# Editing a minibinder against a PemK family transcriptional regulator

The target was a PemK family transcriptional regulator from the Parcubacteria group, possibly a single domain of it.

Target sequence: MSFDFDNMYCGAIHRGDIILFFEDGKTQECPAVVVQDDALNQGLPTVICAKIEPYQKGDDVFVNEVLLPKEETGLGKDSICMLHKLETIERVQIVAKKAELPEETIQRIYHAVDITLGRFRDRV

Starting binder: NRLRAILFNFAREFVEWVAKRMDLSESQVEELAEEGRDLVQELLDNNDFSDSDEEIERLMRFLFFPMLKVLRRINGNDEAYRKLLQ

Predicted structure:
């Protein structure tokens, strides 16, 4: 078994992709959704993403969070995307793409980002 | 064992892969090789991984980013680094 360095997940990363990445110093894969615009995804060595955690039935889903059904993410369990936990990661930390979220789910994510940033409070 | 042999081979192959694509001095090659072996050893000393193909492949994917960090510390040519990853 050997590693193909030239084909370390080289597929394009798009806004709304569900990805797995390794946090620095941690051996467990972390799921996330790409929230960075595709123009920047093409040009930057970094990607802004929001972390995803398993959803447990009965948990509250706050207005800055989005429930992601397992059917949309390919993660095996229903999950919650937390828009107050945005991270900038190096593109090379991404090791897998699991799914592409539908546009309506992407829009719910951006609505939760706006809530996280207080943008709706600043408007009448 | 199989996990150990594959991960140390990964570290060696990483050094060879970089050396083909970047202009490294002999001392930089040796330092990268030594630090790569140290990363693998530390990983194996602190964890009890299975010997499955899936786990081994996952660990090779894990090691890639730490090895790149070592490379950047040893050789600060940012342009060459970015070309390596394109």

All structures here were computed rather than measured, so read every effect on binding as a prediction.

## Design 1: Glu13Leu and Phe62Gly

In the starting binder, the initial incumbent, Glu13 in helix 1 lay against the target's Phe5, and Phe62 in helix 3 against its Phe22, Lys26 and Thr27. Together, Glu13Leu and Phe62Gly shifted predicted binding sharply for the worse. The binder could no longer be placed reliably. Glycine removes the whole ring and tends to destabilize helices, making it a plausible cause, though the edits were not separated.

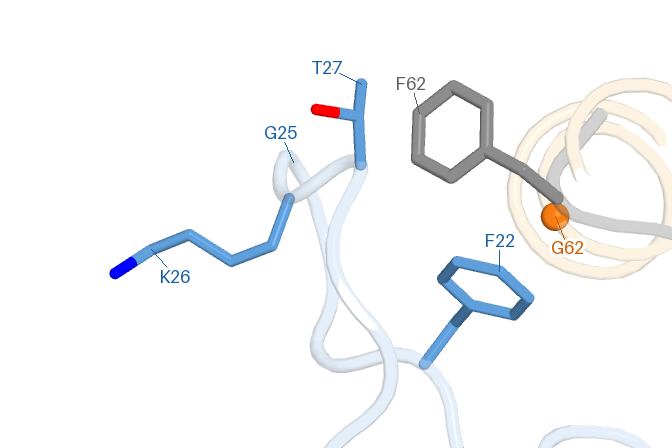
Phe62Gly near the target's Phe22, Lys26 and Thr27, with the old side chain in gray, the new one in orange and target residues in blue. Each close-up shows one of several predicted models, with close polar atoms joined by dashes; a bond that most other predictions lack is treated as absent in the text.

## Design 2: Met60Gln and Phe65Val

In helix 3, Met60 touched the target's Met1 and Phe3, while Phe65 touched its Glu90, Val92 and Gln93. The predicted effect of Met60Gln with Phe65Val was an improvement, and this became the incumbent. Gln60 kept Phe3 and hydrogen-bonded to the Met1 backbone, while Val65 kept Val92 and Gln93. The binder's Arg58 and Leu59 also gained contacts with the target's Thr27. A smaller residue at 65 may have let the helix settle differently, but neither edit can take the credit alone.

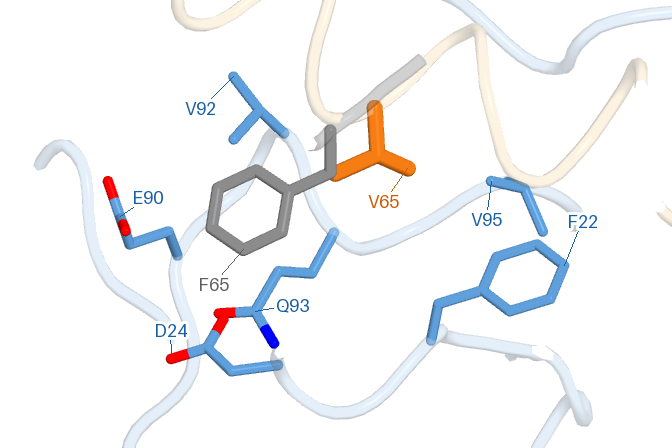
Phe65Val with the target's Phe22, Glu90, Val92 and Gln93.

## Design 3: Phe10Leu and Leu43Phe

The binder's Phe10, in helix 1, nestled against the target's Phe3 and Phe5, and Leu43 in helix 2 only grazed its Thr27. With Phe10Leu and Leu43Phe, the modeled complex seemed more loosely bound than the incumbent. Leu10 still reached both rings, but Phe43 made no lasting target contact, and helix 3 lost contacts with Met1 and Thr27. Either the missing ring at 10 or the added bulk at 43 could have been responsible.

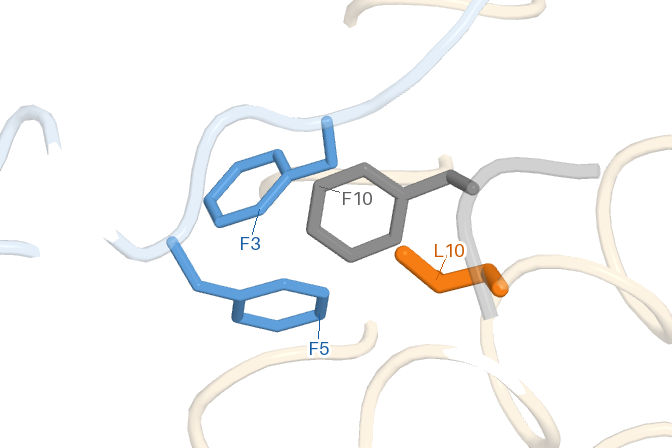
Phe10Leu beside the target's Phe3 and Phe5.

## Design 4: Phe62Tyr

Phe62Tyr added a hydroxyl to the binder ring that rested on the target's Phe22, Lys26 and Thr27. When this edit was made, predicted binding went down. Tyr62 touched the same residues, so the contacts alone did not explain the drop. The hydroxyl may have been partly shielded from water without finding a partner.

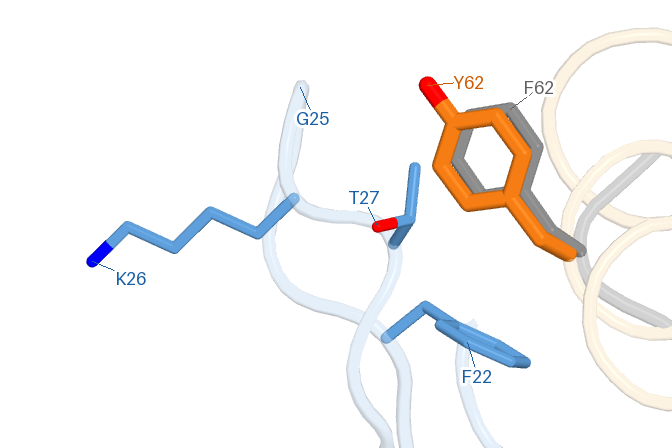
Phe62Tyr with the target's Phe22, Lys26 and Thr27.

## Design 5: Phe49Tyr

Phe49, in a binder loop, just brushed the target's Thr27. Placed in the incumbent, Phe49Tyr shifted computed binding unfavorably. Tyr49 was equally peripheral, and the binder's Leu85 lost touch with the target's Cys10. These small changes offered no clear explanation.

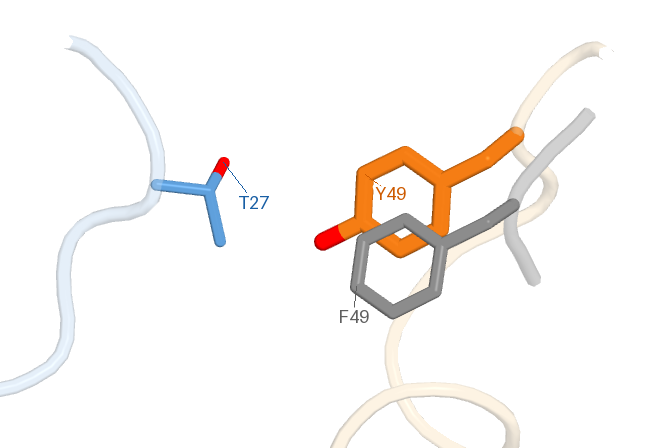
Phe49Tyr near the target's Thr27.

## Design 6: Glu57Trp

The binder's Glu57, in helix 3, lay against Met1 at the target's N-terminus. Judged against the incumbent, the effect of Glu57Trp was a reduction in predicted binding. Trp57 contacted Phe3 instead, and the binder's Lys69 lost its salt bridge to the target's Glu90. The bulky ring may have nudged the helix, costing more than the new hydrophobic contact returned.

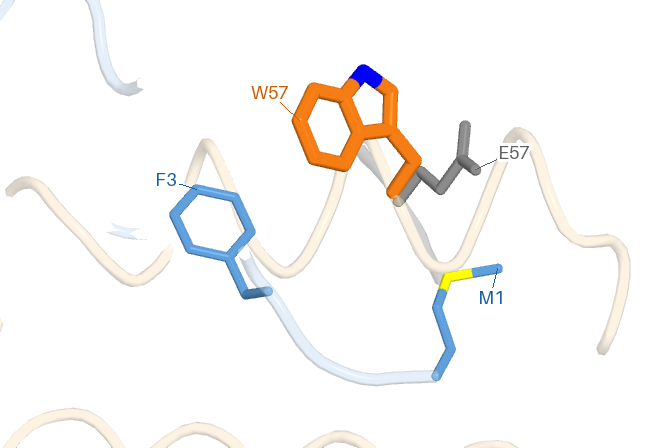
Glu57Trp with the target's Met1 and Phe3.

## Design 7: Phe62Gln

Phe62Gln put a flexible, polar side chain where the binder's ring met the target's Phe22, Lys26 and Thr27. With it, the complex seemed far more loosely bound in the prediction, and no dependable binding arrangement emerged. Glutamine probably could not replace the broad nonpolar face that the ring offered Phe22 and the neighboring loop.

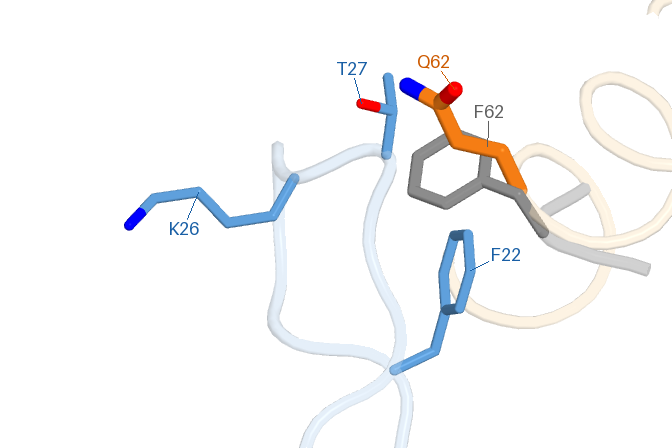
Phe62Gln near the target's Phe22, Lys26 and Thr27.

## Design 8: Phe64Val

In helix 3, Phe64 sat against the target's Phe5 and Met8. When Phe64Val was made, predicted binding stayed about level, and the incumbent stood. Val64 touched Phe3 and Met8, and the binder's Trp17 also reached Met8. This hydrophobic cluster seemed able to rearrange around a smaller nonpolar residue.

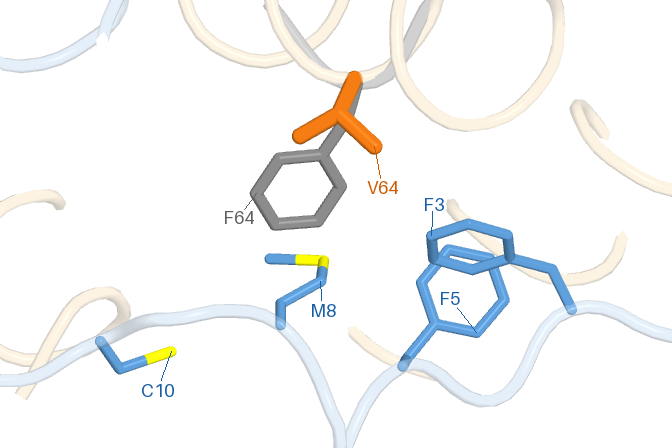
Phe64Val among the target's Phe3, Phe5 and Met8.

## Design 9: Phe10His

Phe10His put a smaller, more polar ring at the binder position touching the target's Phe3 and Phe5. It left predicted binding roughly where it was and was not carried forward. His10 kept both partners, although the binder lost some contacts with Met1 and Ser2. A flat ring may have been enough to suit the target's phenylalanines.

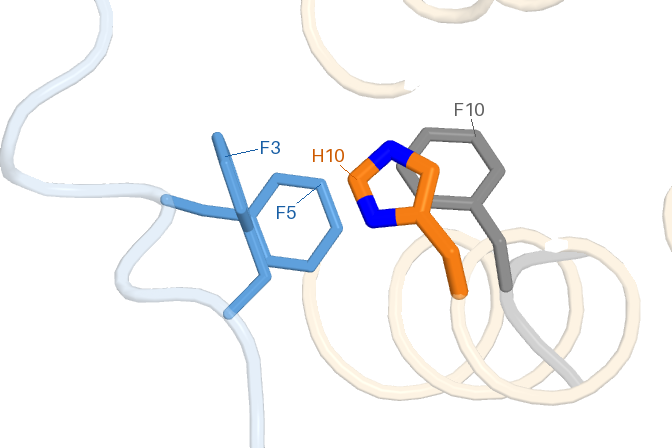
Phe10His beside the target's Phe3 and Phe5.

## Design 10: Phe10Arg

Phe10Arg brought a long, positively charged side chain to the same spot beside the target's Phe3 and Phe5. Its computed effect on binding was a reduction from the incumbent. Arg10 left both rings and hydrogen-bonded to the target's Asn7, while the binder's Arg21 lost its salt bridge to Asp6. The new polar contact apparently did not repay those losses.

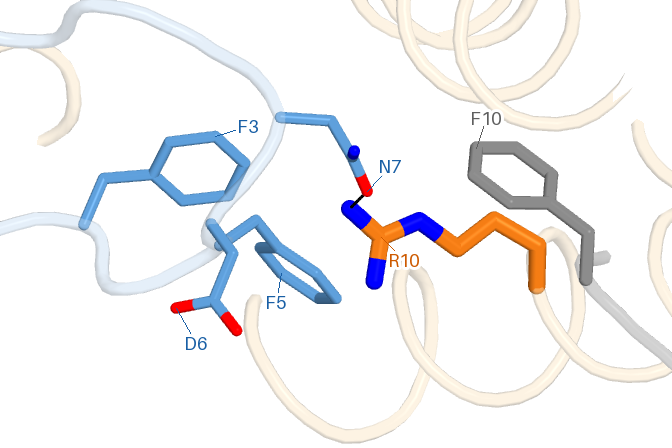
Phe10Arg with the target's Phe3, Phe5, Asp6 and Asn7.

## Design 11: Arg58Tyr and Arg72Lys

In helix 3, Arg58 hydrogen-bonded to the backbone and side chain of the target's Thr27 and touched Gln28, while Arg72 formed a salt bridge with its Glu90. With Arg58Tyr and Arg72Lys, the modeled complex seemed much more loosely bound. Tyr58 lay against Phe22, Thr27 and Glu29 and made backbone hydrogen bonds to the latter two. Lys72 kept Glu90, but the binder's Lys69 lost it, and Leu59 came away from Thr27. Tyrosine's many contacts did not rescue the pair, and the blame could not be assigned to either edit.

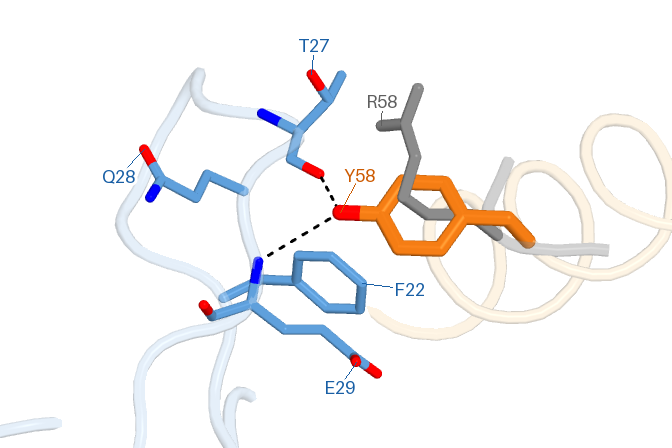
Arg58Tyr with the target's Phe22, Thr27, Gln28 and Glu29.

## Design 12: Phe62Trp

Phe62Trp enlarged the binder ring lying against the target's Phe22, Lys26 and Thr27. With this edit, predicted binding went down. Trp62 kept Phe22 and Thr27 and hydrogen-bonded to the Lys26 backbone, but the binder's Arg58 lost its bond to the Thr27 side chain. Taken with the other substitutions here, this suggested a site that needed a ring and suited plain phenylalanine best.

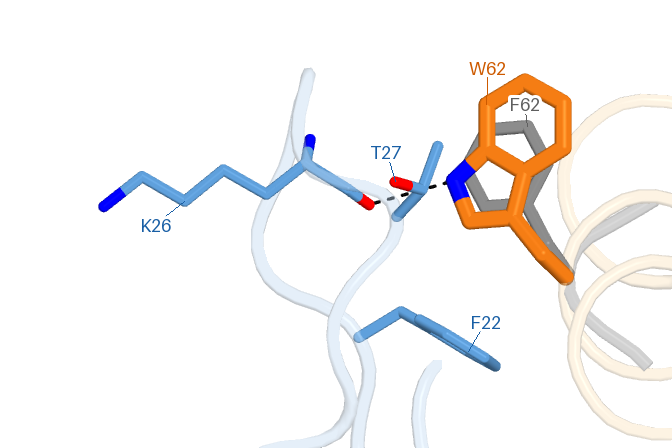
Phe62Trp with the target's Phe22, Lys26 and Thr27.

## Design 13: Lys69Arg

The binder's Lys69, in helix 3, formed salt bridges with the target's Asp24 and Glu90 and touched Val92. Lys69Arg shifted predicted binding favorably, giving a new incumbent. Arg69 kept both salt bridges, the binder's Val65 and Leu68 reached Phe22 and Val92 respectively, and its Gln86 made a backbone hydrogen bond with the target's Cys10. Arginine's broad guanidinium group probably spanned the acidic pair more comfortably than lysine's single amine.

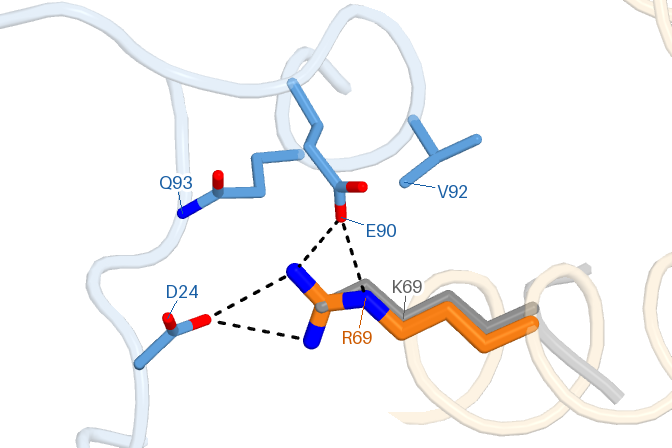
Lys69Arg with the target's Asp24, Glu90 and Val92.

## Design 14: Glu13Asp

In helix 1, Glu13 hydrogen-bonded to the target's Ser2 and leaned on Phe5. The predicted effect of Glu13Asp was essentially neutral, so the incumbent remained. The shorter Asp13 kept Phe5 but no longer reached Ser2, suggesting that this hydrogen bond contributed little.

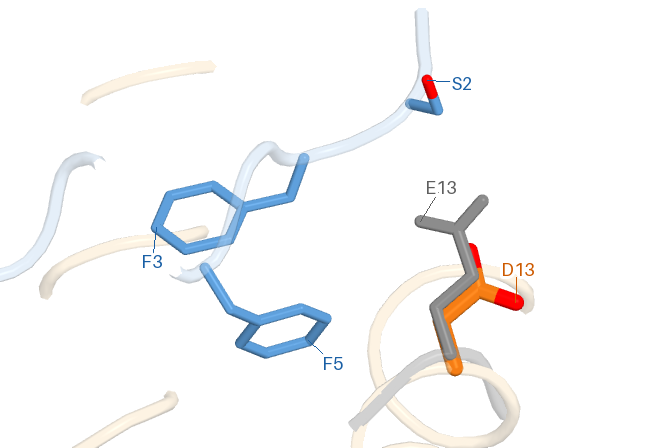
Glu13Asp near the target's Ser2 and Phe5.

## Design 15: Leu85Phe

Leu85, in the binder's helix 4, rested on the target's Arg91 and Val92. With Leu85Phe, the modeled complex seemed about as tightly bound as the incumbent, and the edit was not kept. Phe85 contacted Cys10 instead, and the binder's Gln86 lost its backbone bond to that residue. One contact patch appeared to have been traded for another of similar value.

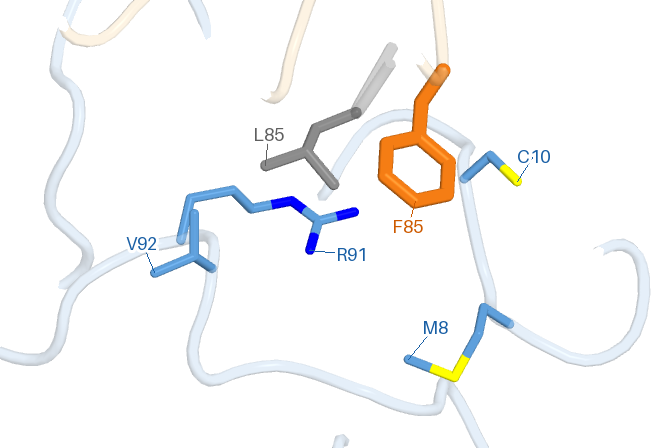
Leu85Phe with the target's Cys10, Arg91 and Val92.

## Design 16: Glu79Pro

Glu79, early in the binder's helix 4, had no persistent contact with the target. When Glu79Pro was made, predicted binding went up, and this became the incumbent. Pro79 also stayed clear of the target, but the binder's Leu85 gained a backbone hydrogen bond to Arg91 and its Asp53 touched Met1, while Tyr81 lost Val92. The effect was presumably indirect: proline often suits the first turn of a helix and may have steadied this one.

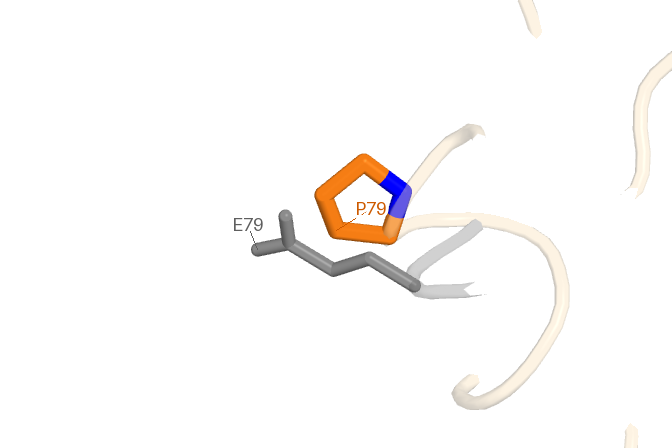
Glu79Pro, with no target residue close enough to be drawn.

## The overall best design

The best design carried Met60Gln, Phe65Val, Lys69Arg and Glu79Pro. It was predicted to bind far better than the starting binder, with a confidently modeled interface.

Final binder: NRLRAILFNFAREFVEWVAKRMDLSESQVEELAEEGRDLVQELLDNNDFSDSDEEIERLQRFLFVPMLRVLRRINGNDPAYRKLLQ

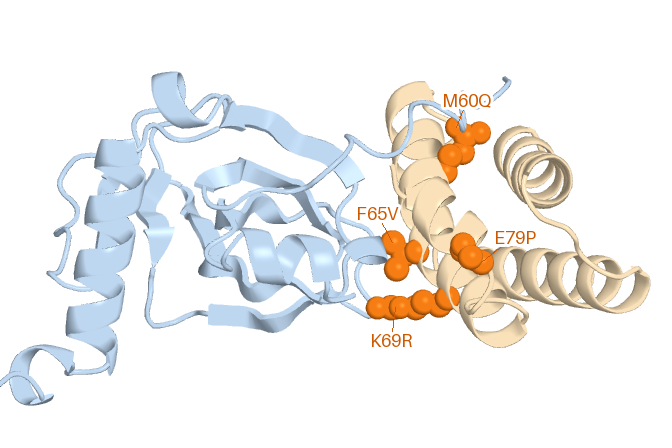
The final complex, with the target in pale blue, the binder in pale orange and the side chains that differ from the start as orange spheres.

## What this target wants

The predictions favor a binder that covers the target's hydrophobic N-terminal stretch, especially Phe3, Phe5 and Met8. Binder positions 10, 14, 17 and 64 did much of this work, with Arg21 pairing with the target's Asp6. Position 10 accepted phenylalanine or histidine, and 64 accepted phenylalanine or valine.

Helix 3 carried most of the remaining interface. The models favor phenylalanine at 62 against the target's Phe22, Lys26 and Thr27, flanked by Arg58 bonding to Thr27 and Arg61 pairing with Glu29. They favor arginine at 69 between the target's Asp24 and Glu90, with Arg72 also meeting Glu90. Gln60 and Val65 were supported only as a pair. In helix 4, proline at 79 was favored, while 85 took either leucine or phenylalanine.

The predictions argue most strongly against removing the ring at 62 and against combining Tyr58 with Lys72. They also disfavor tyrosine or tryptophan at 62, arginine at 10, Leu10 with Phe43, tyrosine at 49 and tryptophan at 57. On this surface, a larger side chain or a new hydrogen bond was no guarantee of tighter predicted binding.